Our target was ChrR, a bacterial protein annotated as a putative negative regulator of transcription, and our binder was a nanobody. Every structure and binding effect here was predicted by computation, and none was measured in a laboratory.

The target sequence was: MDKPLVFPALLSNPRQWDDRDWEPFREGIEISWVHRPDSEEGPSSAFLRYGPGASVPAHQHPAFEYILVLEGSQTDDNGCHQAGSLVINPPGTGHAVRSEEGCLVLAIWEQPVRFTKTTS

The starting nanobody was: EVQLVESGGGLVQAGGSLRLSCAASGFTFSDYMMYWYRQAPGKEREWVAAIFESGSTYYADSVKGRFTISRDNSKNTVYLQMNSLKPEDTAVYYCNVLGFSGDLPGYNYWGQGTQVTVSS

Predicted structure:
Amino acid sequence: MDKPLVFPALLSNPRQWDDRDWEPFREGIEISWVHRPDSEEGPSSAFLRYGPGASVPAHQHPAFEYILVLEGSQTDDNGCHQAGSLVINPPGTGHAVRSEEGCLVLAIWEQPVRFTKTTS
Amino acid sequence: EVQLVESGGGLVQAGGSLRLSCAASGFTFSDYMMYWYRQAPGKEREWVAAIFESGSTYYADSVKGRFTISRDNSKNTVYLQMNSLKPEDTAVYYCNVLGFSGDLPGYNYWGQGTQVTVSS
Repeated sequence: MDKPLVFPALLSNPRQWDDRDWEPFREGIEISWVHRPDSEEGPSSAFLRYGPGASVPAHQHPAFEYILVLEGSQTDDNGCHQAGSLVINPPGTGHAVRSEEGCLVLAIWEQPVRFTKTTS
Repeated sequence: EVQLVESGGGLVQAGGSLRLSCAASGFTFSDYMMYWYRQAPGKEREWVAAIFESGSTYYADSVKGRFTISRDNSKNTVYLQMNSLKPEDTAVYYCNVLGFSGDLPGYNYWGQGTQVTVSS
């Protein structure tokens, strides 16, 4: 990515971006990368589109995570965050999130998150 | 260390078929969804197909009905069966795992790629 990207009217008309290249991310969740990380510790950003009832399991933030809720709502341990909310998750915090009604968010990661290993 | 090694590429006439393989190591293969991407000369890398750890499959519209992704967890291998190939399918095909389950970071790991060339 060699030039600035501009997303005009992102807050007022987020649905204009529904025709992006969406790919599967988790069950019920699609991702459209804005910037893929260049390393295991590099920054990244993406749009995430949750279907109703979709969730992301518990994970840890090794660096800041910024979540801008563009449509719908996303729930974590601190409450249900409606469209227009900016959620900032500092390093050393962890959470699980879900979206009962579905949501569209912009996620910005200073470093990739780390998921808790499931018991095998 | 995560390693993904693609094979099975080659030159084929339009309408033909190829089967790509990707041998994976360095992680618990059965815990992760796997992706195929491709990159044509002068173009951005694009997602082609995905298979979840459950076996559920998803395809980009451009390949739906022609390509089939599958996995064999006993061989730590993901496959892409490509039928009815078109010159537009000419690209380097990459195997990919996204570290979002288990203990891998939220980062895409790429293989070296395998060239597929479809002549008219």

The site combined strands and loops, with the starting contacts mainly along target E23 to E27, R36 to E40, and V113 to F115. Numbering runs sequentially along each chain, without an antibody scheme. Replaced residues always belong to the binder, and the partners they touch belong to the target. A script chose the replacements and made each variant from the best design so far, the baseline.

Following P105->G, G106->L and Y107->A, the complex showed greatly impaired predicted binding. In CDR3, P105 had rested against E40 and R114, G106 had made a backbone hydrogen bond with V113, and Y107 had covered P37 through E40. No reliable pose emerged, perhaps because loop shape and packing changed together.

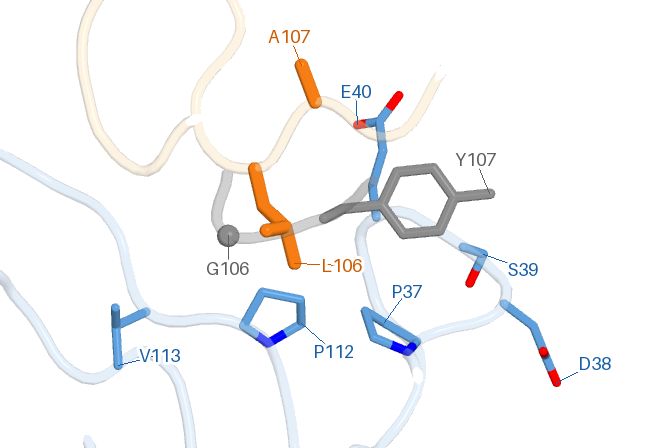
G106->L and Y107->A near target P37 to E40, P112 and V113, with old side chains gray, new ones orange and target residues blue. Each close-up shows one of several predicted models, with close polar atoms joined by dashes; the description keeps to bonds found in a majority of the models.

Versus the baseline, G102->Q with Y109->V was predicted to bind worse. G102 had only grazed the target, but Y109 had packed against E40 and hydrogen-bonded to it. Valine cannot supply that bond, though the model was too uncertain to show what happened.

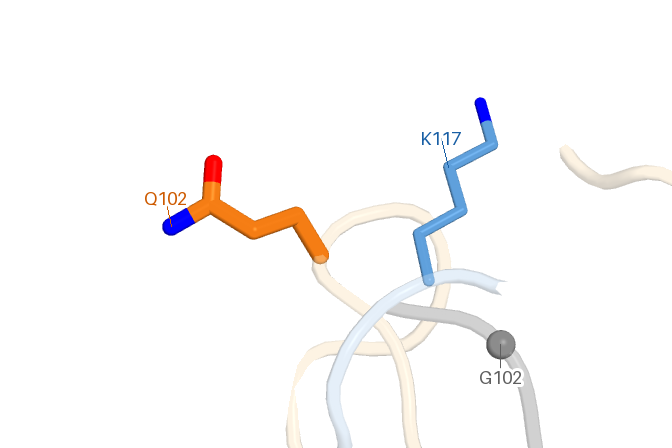
G102->Q near target K117, with the variant laid onto the earlier pose.

Now, when it came to F52->M and F100->G, predicted binding got worse. F52 in CDR2 had lain against P24, R26 and E27, and F100 in CDR3 against F25, R26, V56 and F115. Losing both rings plausibly removed useful packing, but no dependable pose was found.

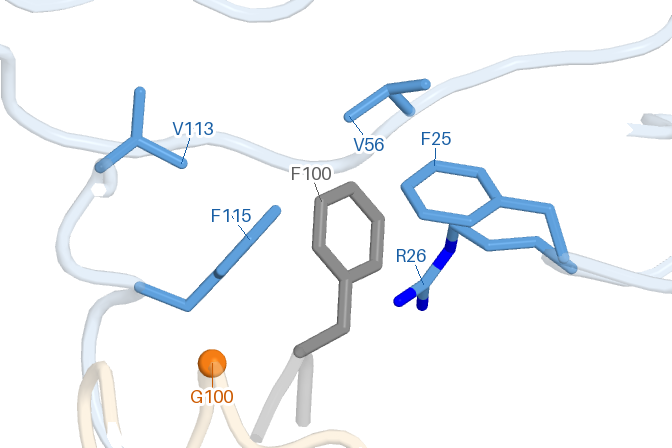
F100->G near target F25, R26, V56 and F115, with the variant laid onto the earlier pose.

If F52->Y, F100->L and D103->G were made, binding would probably be severely compromised. The same two phenylalanines changed, along with an aspartate that had no stable partner. With the binder's placement unresolved, the contacts offered no explanation.

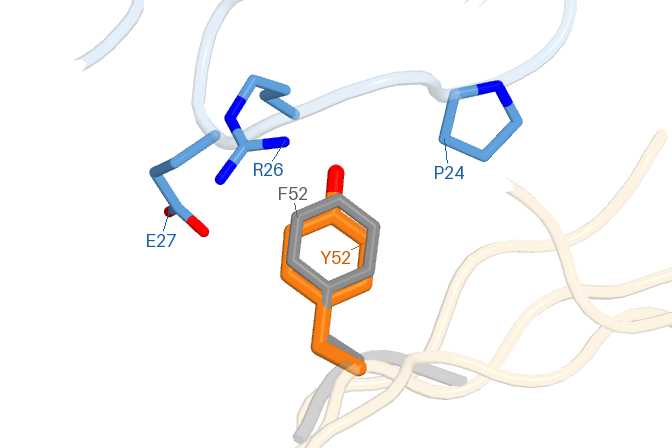
F52->Y beside target P24, R26 and E27.

Following M33->G, Y107->A and N108->Q, the complex showed improved predicted binding. Position 33 in CDR1 gave up its faint contact with P24 and F25. A107 kept only E40 of the tyrosine's packing partners, but took over the backbone bond to V113 from G106. The longer Q108 retained the hydrogen bond to R36 and also packed against it.

The pose shifted, and binder V2, Y32 and V97 gathered on target F115 as F100 left it. Removing bulk may have allowed this, though no replacement could be credited alone. All three were carried into the new baseline.

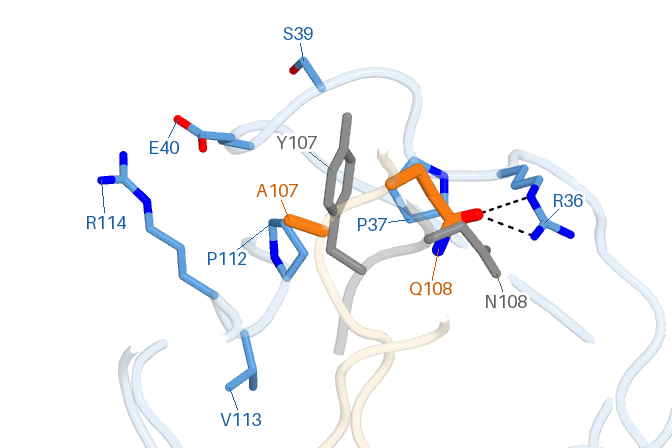
Y107->A and N108->Q near target R36, P37, E40 and V113.

Versus this baseline, F52->K, G106->I and A107->V were predicted to bind far worse. Lysine put a positive charge where a ring had touched P24 through E27, including positive R26. The branched residues may also have crowded the backbone bond to V113, but there was no trustworthy pose to check.

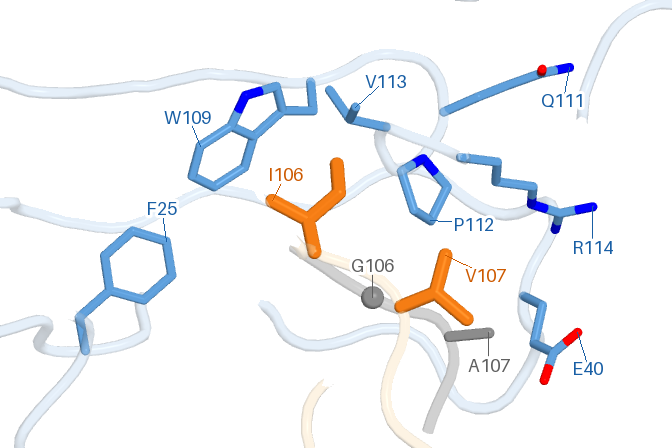
A107->V and G106->I near target E40, P112, V113 and R114.

With Y32->M, F52->E and V97->I, predicted binding got much worse. Y32 and V97 had both packed on F115, and F52 had neighboured acidic E27. Disturbed packing or charge repulsion could have contributed, although the complex could not be modelled reliably.

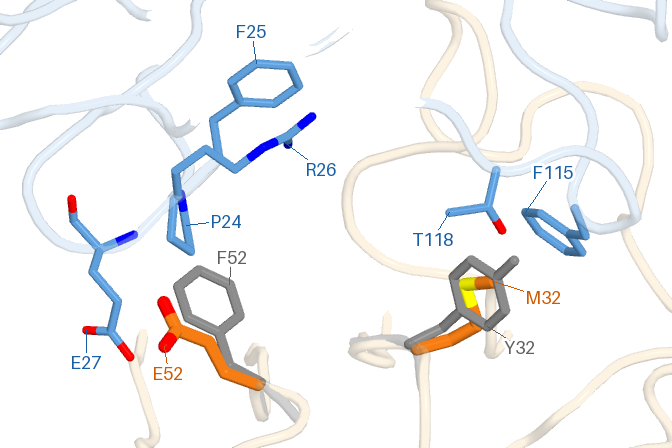
F52->E and Y32->M near target P24 to E27 and F115, with the variant laid onto the earlier pose.

If F100->W and Y109->D were made, binding would probably suffer badly. The tryptophan left R26 for F25, W33, P37, W109 and P112 in a shifted pose, and binder V97 lost F115. The aspartate traded a hydrogen bond to E40 and packing on E40 and F115 for a like charge near E40. Those costs may have outweighed the added hydrophobic contact.

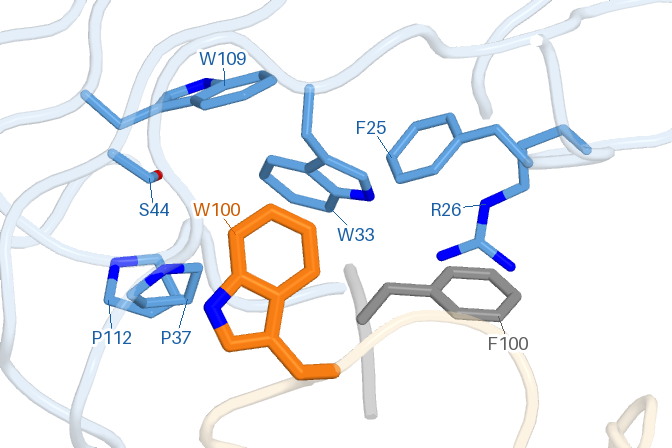
F100->W among target F25, R26, W33, P37, W109 and P112.

Following A107->V and Y109->R, the complex showed impaired predicted binding. R109 formed a salt bridge with E40, but lacked the tyrosine's packing on F115, and V107 lost the backbone bond to V113. Binder V2, Y32 and V97 also left F115 as the pose moved. Complementary charge apparently could not make up for this.

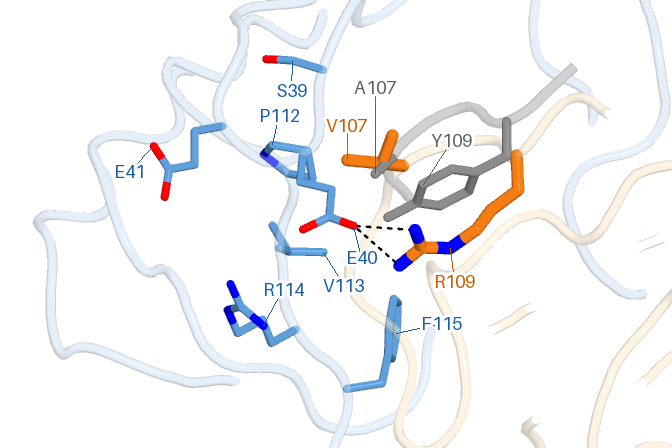
A107->V and Y109->R near target E40, V113 and F115.

Versus the baseline, Y58->L, G102->P and Y109->N were predicted to bind far worse. Y58 in CDR2 had packed on P24 and hydrogen-bonded to E27, while leucine only brushed P24. Proline at 102 lost the backbone bond to R26, and N109 found no lasting partner. The binder adopted a different pose, plausibly because several anchors went at once.

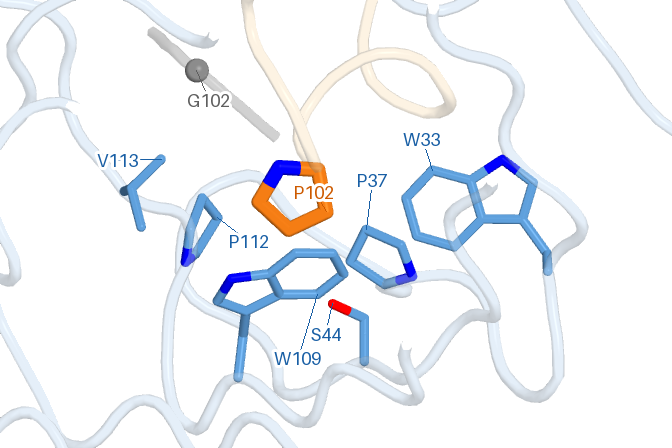
G102->P near target W33, P37, W109 and V113, with the old binder laid onto the new pose.

When it came to P105->M alone, predicted binding got much worse. In this baseline, the proline sat against target W33 and W109 and made a backbone hydrogen bond with V113. Methionine merely packed on V113, and the shifted pose lost other contacts despite a new salt bridge from binder E53 to R26. Proline's compact, rigid ring probably both fitted the tryptophans and shaped the loop.

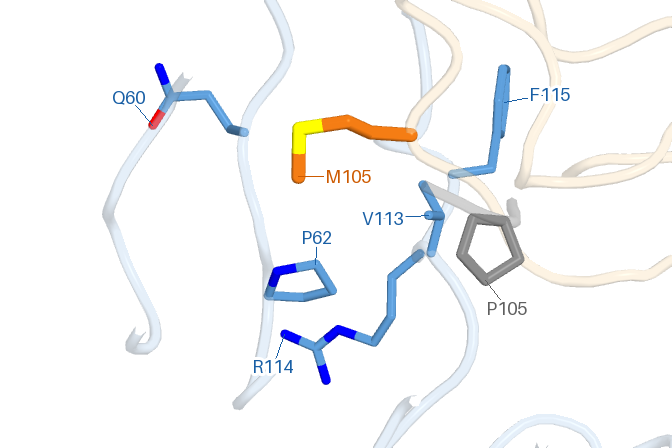
P105->M near target P62, V113 and F115, with the old binder laid onto the new pose.

If D103->L and L104->K were made, binding would probably be severely compromised. D103 had touched V56 and hydrogen-bonded to H59, despite lying near acidic E65. L104 had nestled among H59, H61, E65 and V113. No credible pose remained, possibly because a polar bond was lost and a charge replaced hydrophobic packing.

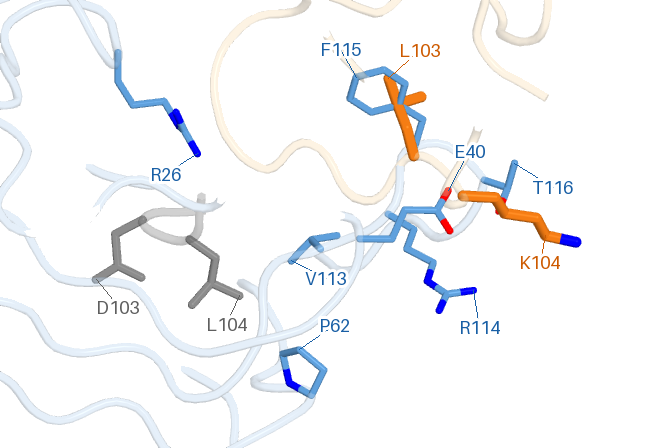
D103->L and L104->K near target R26, P62 and V113, with the variant laid onto the earlier pose.

Following G106->I alone, the complex showed impaired predicted binding. Glycine had scarcely touched P112 and V113, whereas isoleucine packed on V113 and F115. But the pose shifted, and binder V2, Y32 and V97 lost F115. The added side chain seemed to displace better contacts than it supplied.

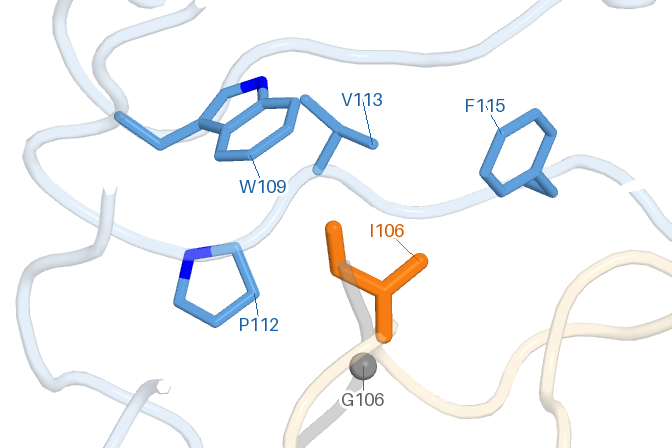
G106->I near target W109, P112, V113 and F115.

Versus the baseline, A50->V, G102->S and D103->H were predicted to bind far worse. A50 in CDR2 had just reached P24, G102 had bonded to R26 through its backbone, and D103 had bonded to H59. Each grew larger, so crowding was conceivable, but the pose was too uncertain to tell.

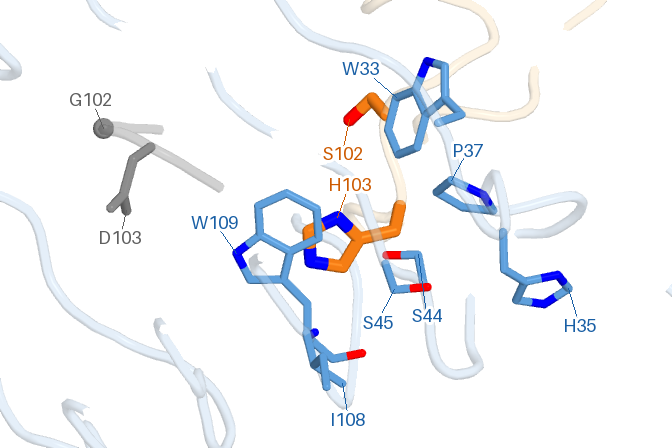
D103->H and G102->S near target W33, P37 and W109, with the variant laid onto the earlier pose.

With L98->Y and L104->M, predicted binding got better. Y98 in CDR3 kept the leucine's packing on F25. M104 retained H59, H61 and V113, and exchanged E65 for P62 and W109. Its flexible, unbranched chain may have suited these more hydrophobic neighbours, though the two effects were not separated. Both replacements joined the baseline.

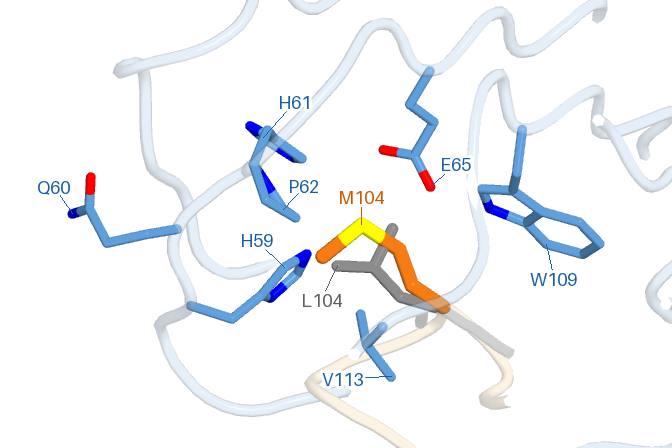
L104->M among target H59, H61, P62, E65, W109 and V113.

If G99->L, M104->D and P105->G were made, binding would probably suffer badly. G99 had lain lightly against V113 and F115, while M104 and P105 had packed around target W109. Added bulk, a charge and a looser backbone were all plausible liabilities, and no convincing pose appeared.

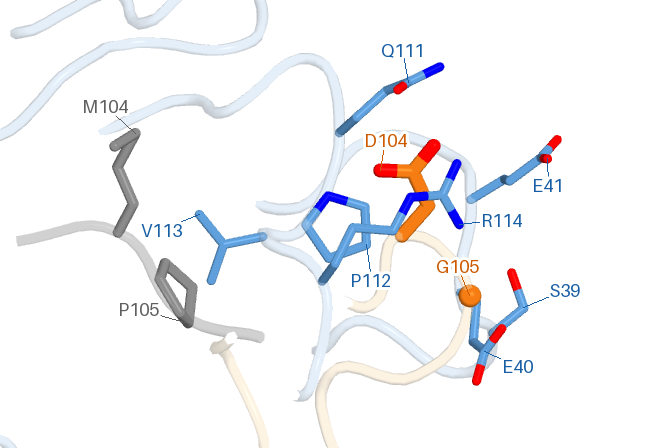
M104->D and P105->G near target E40, P112 and V113, with the variant laid onto the earlier pose.

Following F52->L alone, the complex showed improved predicted binding. Leucine kept R26 and E27 but released P24 and F25. Binder A50 now packed on P24, and E53 formed a salt bridge with R26. The smaller side chain may have let CDR2 settle closer, and earlier losses involving this position had all included other replacements. This variant became the baseline.

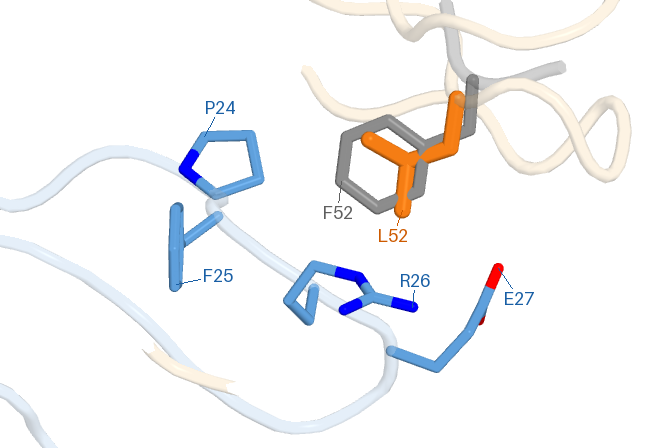
F52->L beside target P24, F25, R26 and E27.

Versus that baseline, F27->L was predicted to bind far worse. This CDR1 phenylalanine had packed on target F115, while leucine held no stable contact. Binder V2 also lost F115, and P105 lost F25. The aromatic ring probably helped hold together the cluster around F115.

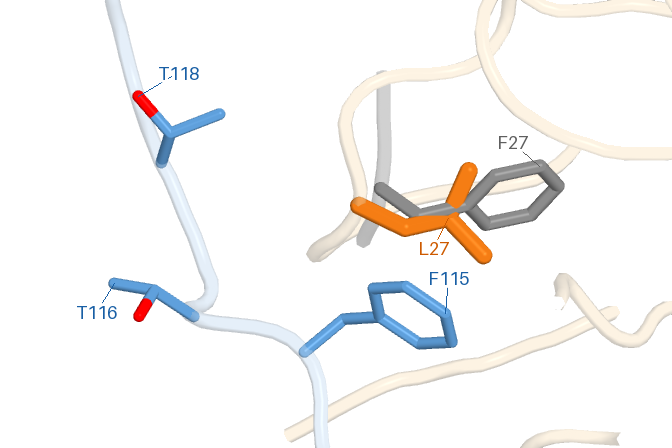
F27->L near target F115, T116 and T118.

The best design overall carried M33->G, F52->L, L98->Y, L104->M, Y107->A and N108->Q. It had a confidently modelled interface and was predicted to bind far better than the start.

Its sequence was: EVQLVESGGGLVQAGGSLRLSCAASGFTFSDYGMYWYRQAPGKEREWVAAILESGSTYYADSVKGRFTISRDNSKNTVYLQMNSLKPEDTAVYYCNVYGFSGDMPGAQYWGQGTQVTVSS

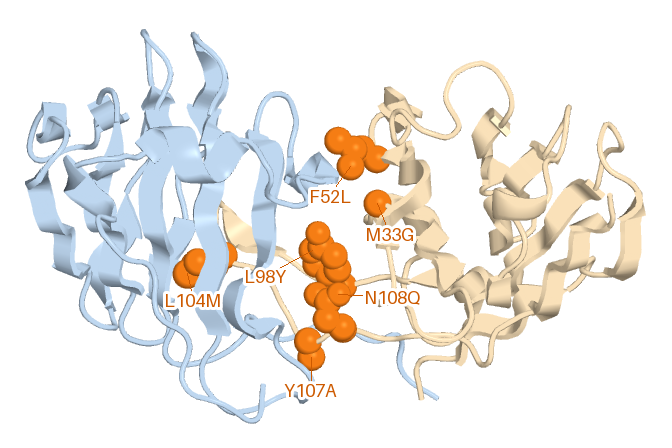
The final complex, with the target pale blue, the binder pale orange and side chains differing from the start as orange spheres.

So what did this target want? The predictions favored an aromatic and hydrophobic cluster around target F115, built from binder V2, F27, Y32, V97 and Y109, with the last also hydrogen-bonding to E40. In CDR3, they favored rigid P105 against target W33 and W109, hydrophobic M104 by H59 and H61, aromatic Y98 on F25, and small residues at 106 and 107. Binder Q108 and Y37 supplied hydrogen bonds to R36. Along target P24 to E27, the favored arrangement had binder Y35, W47 and Y58 on P24, leucine at 52 and acidic E53 facing R26.

The predictions argued against losing the ring at binder position 27 or the proline at 105, and against bulk at 106. Less certainly, since these came with other replacements, they disfavored charges at 52, 104 and 109. A new salt bridge or extra packing did not pay when existing contacts with F115 were lost.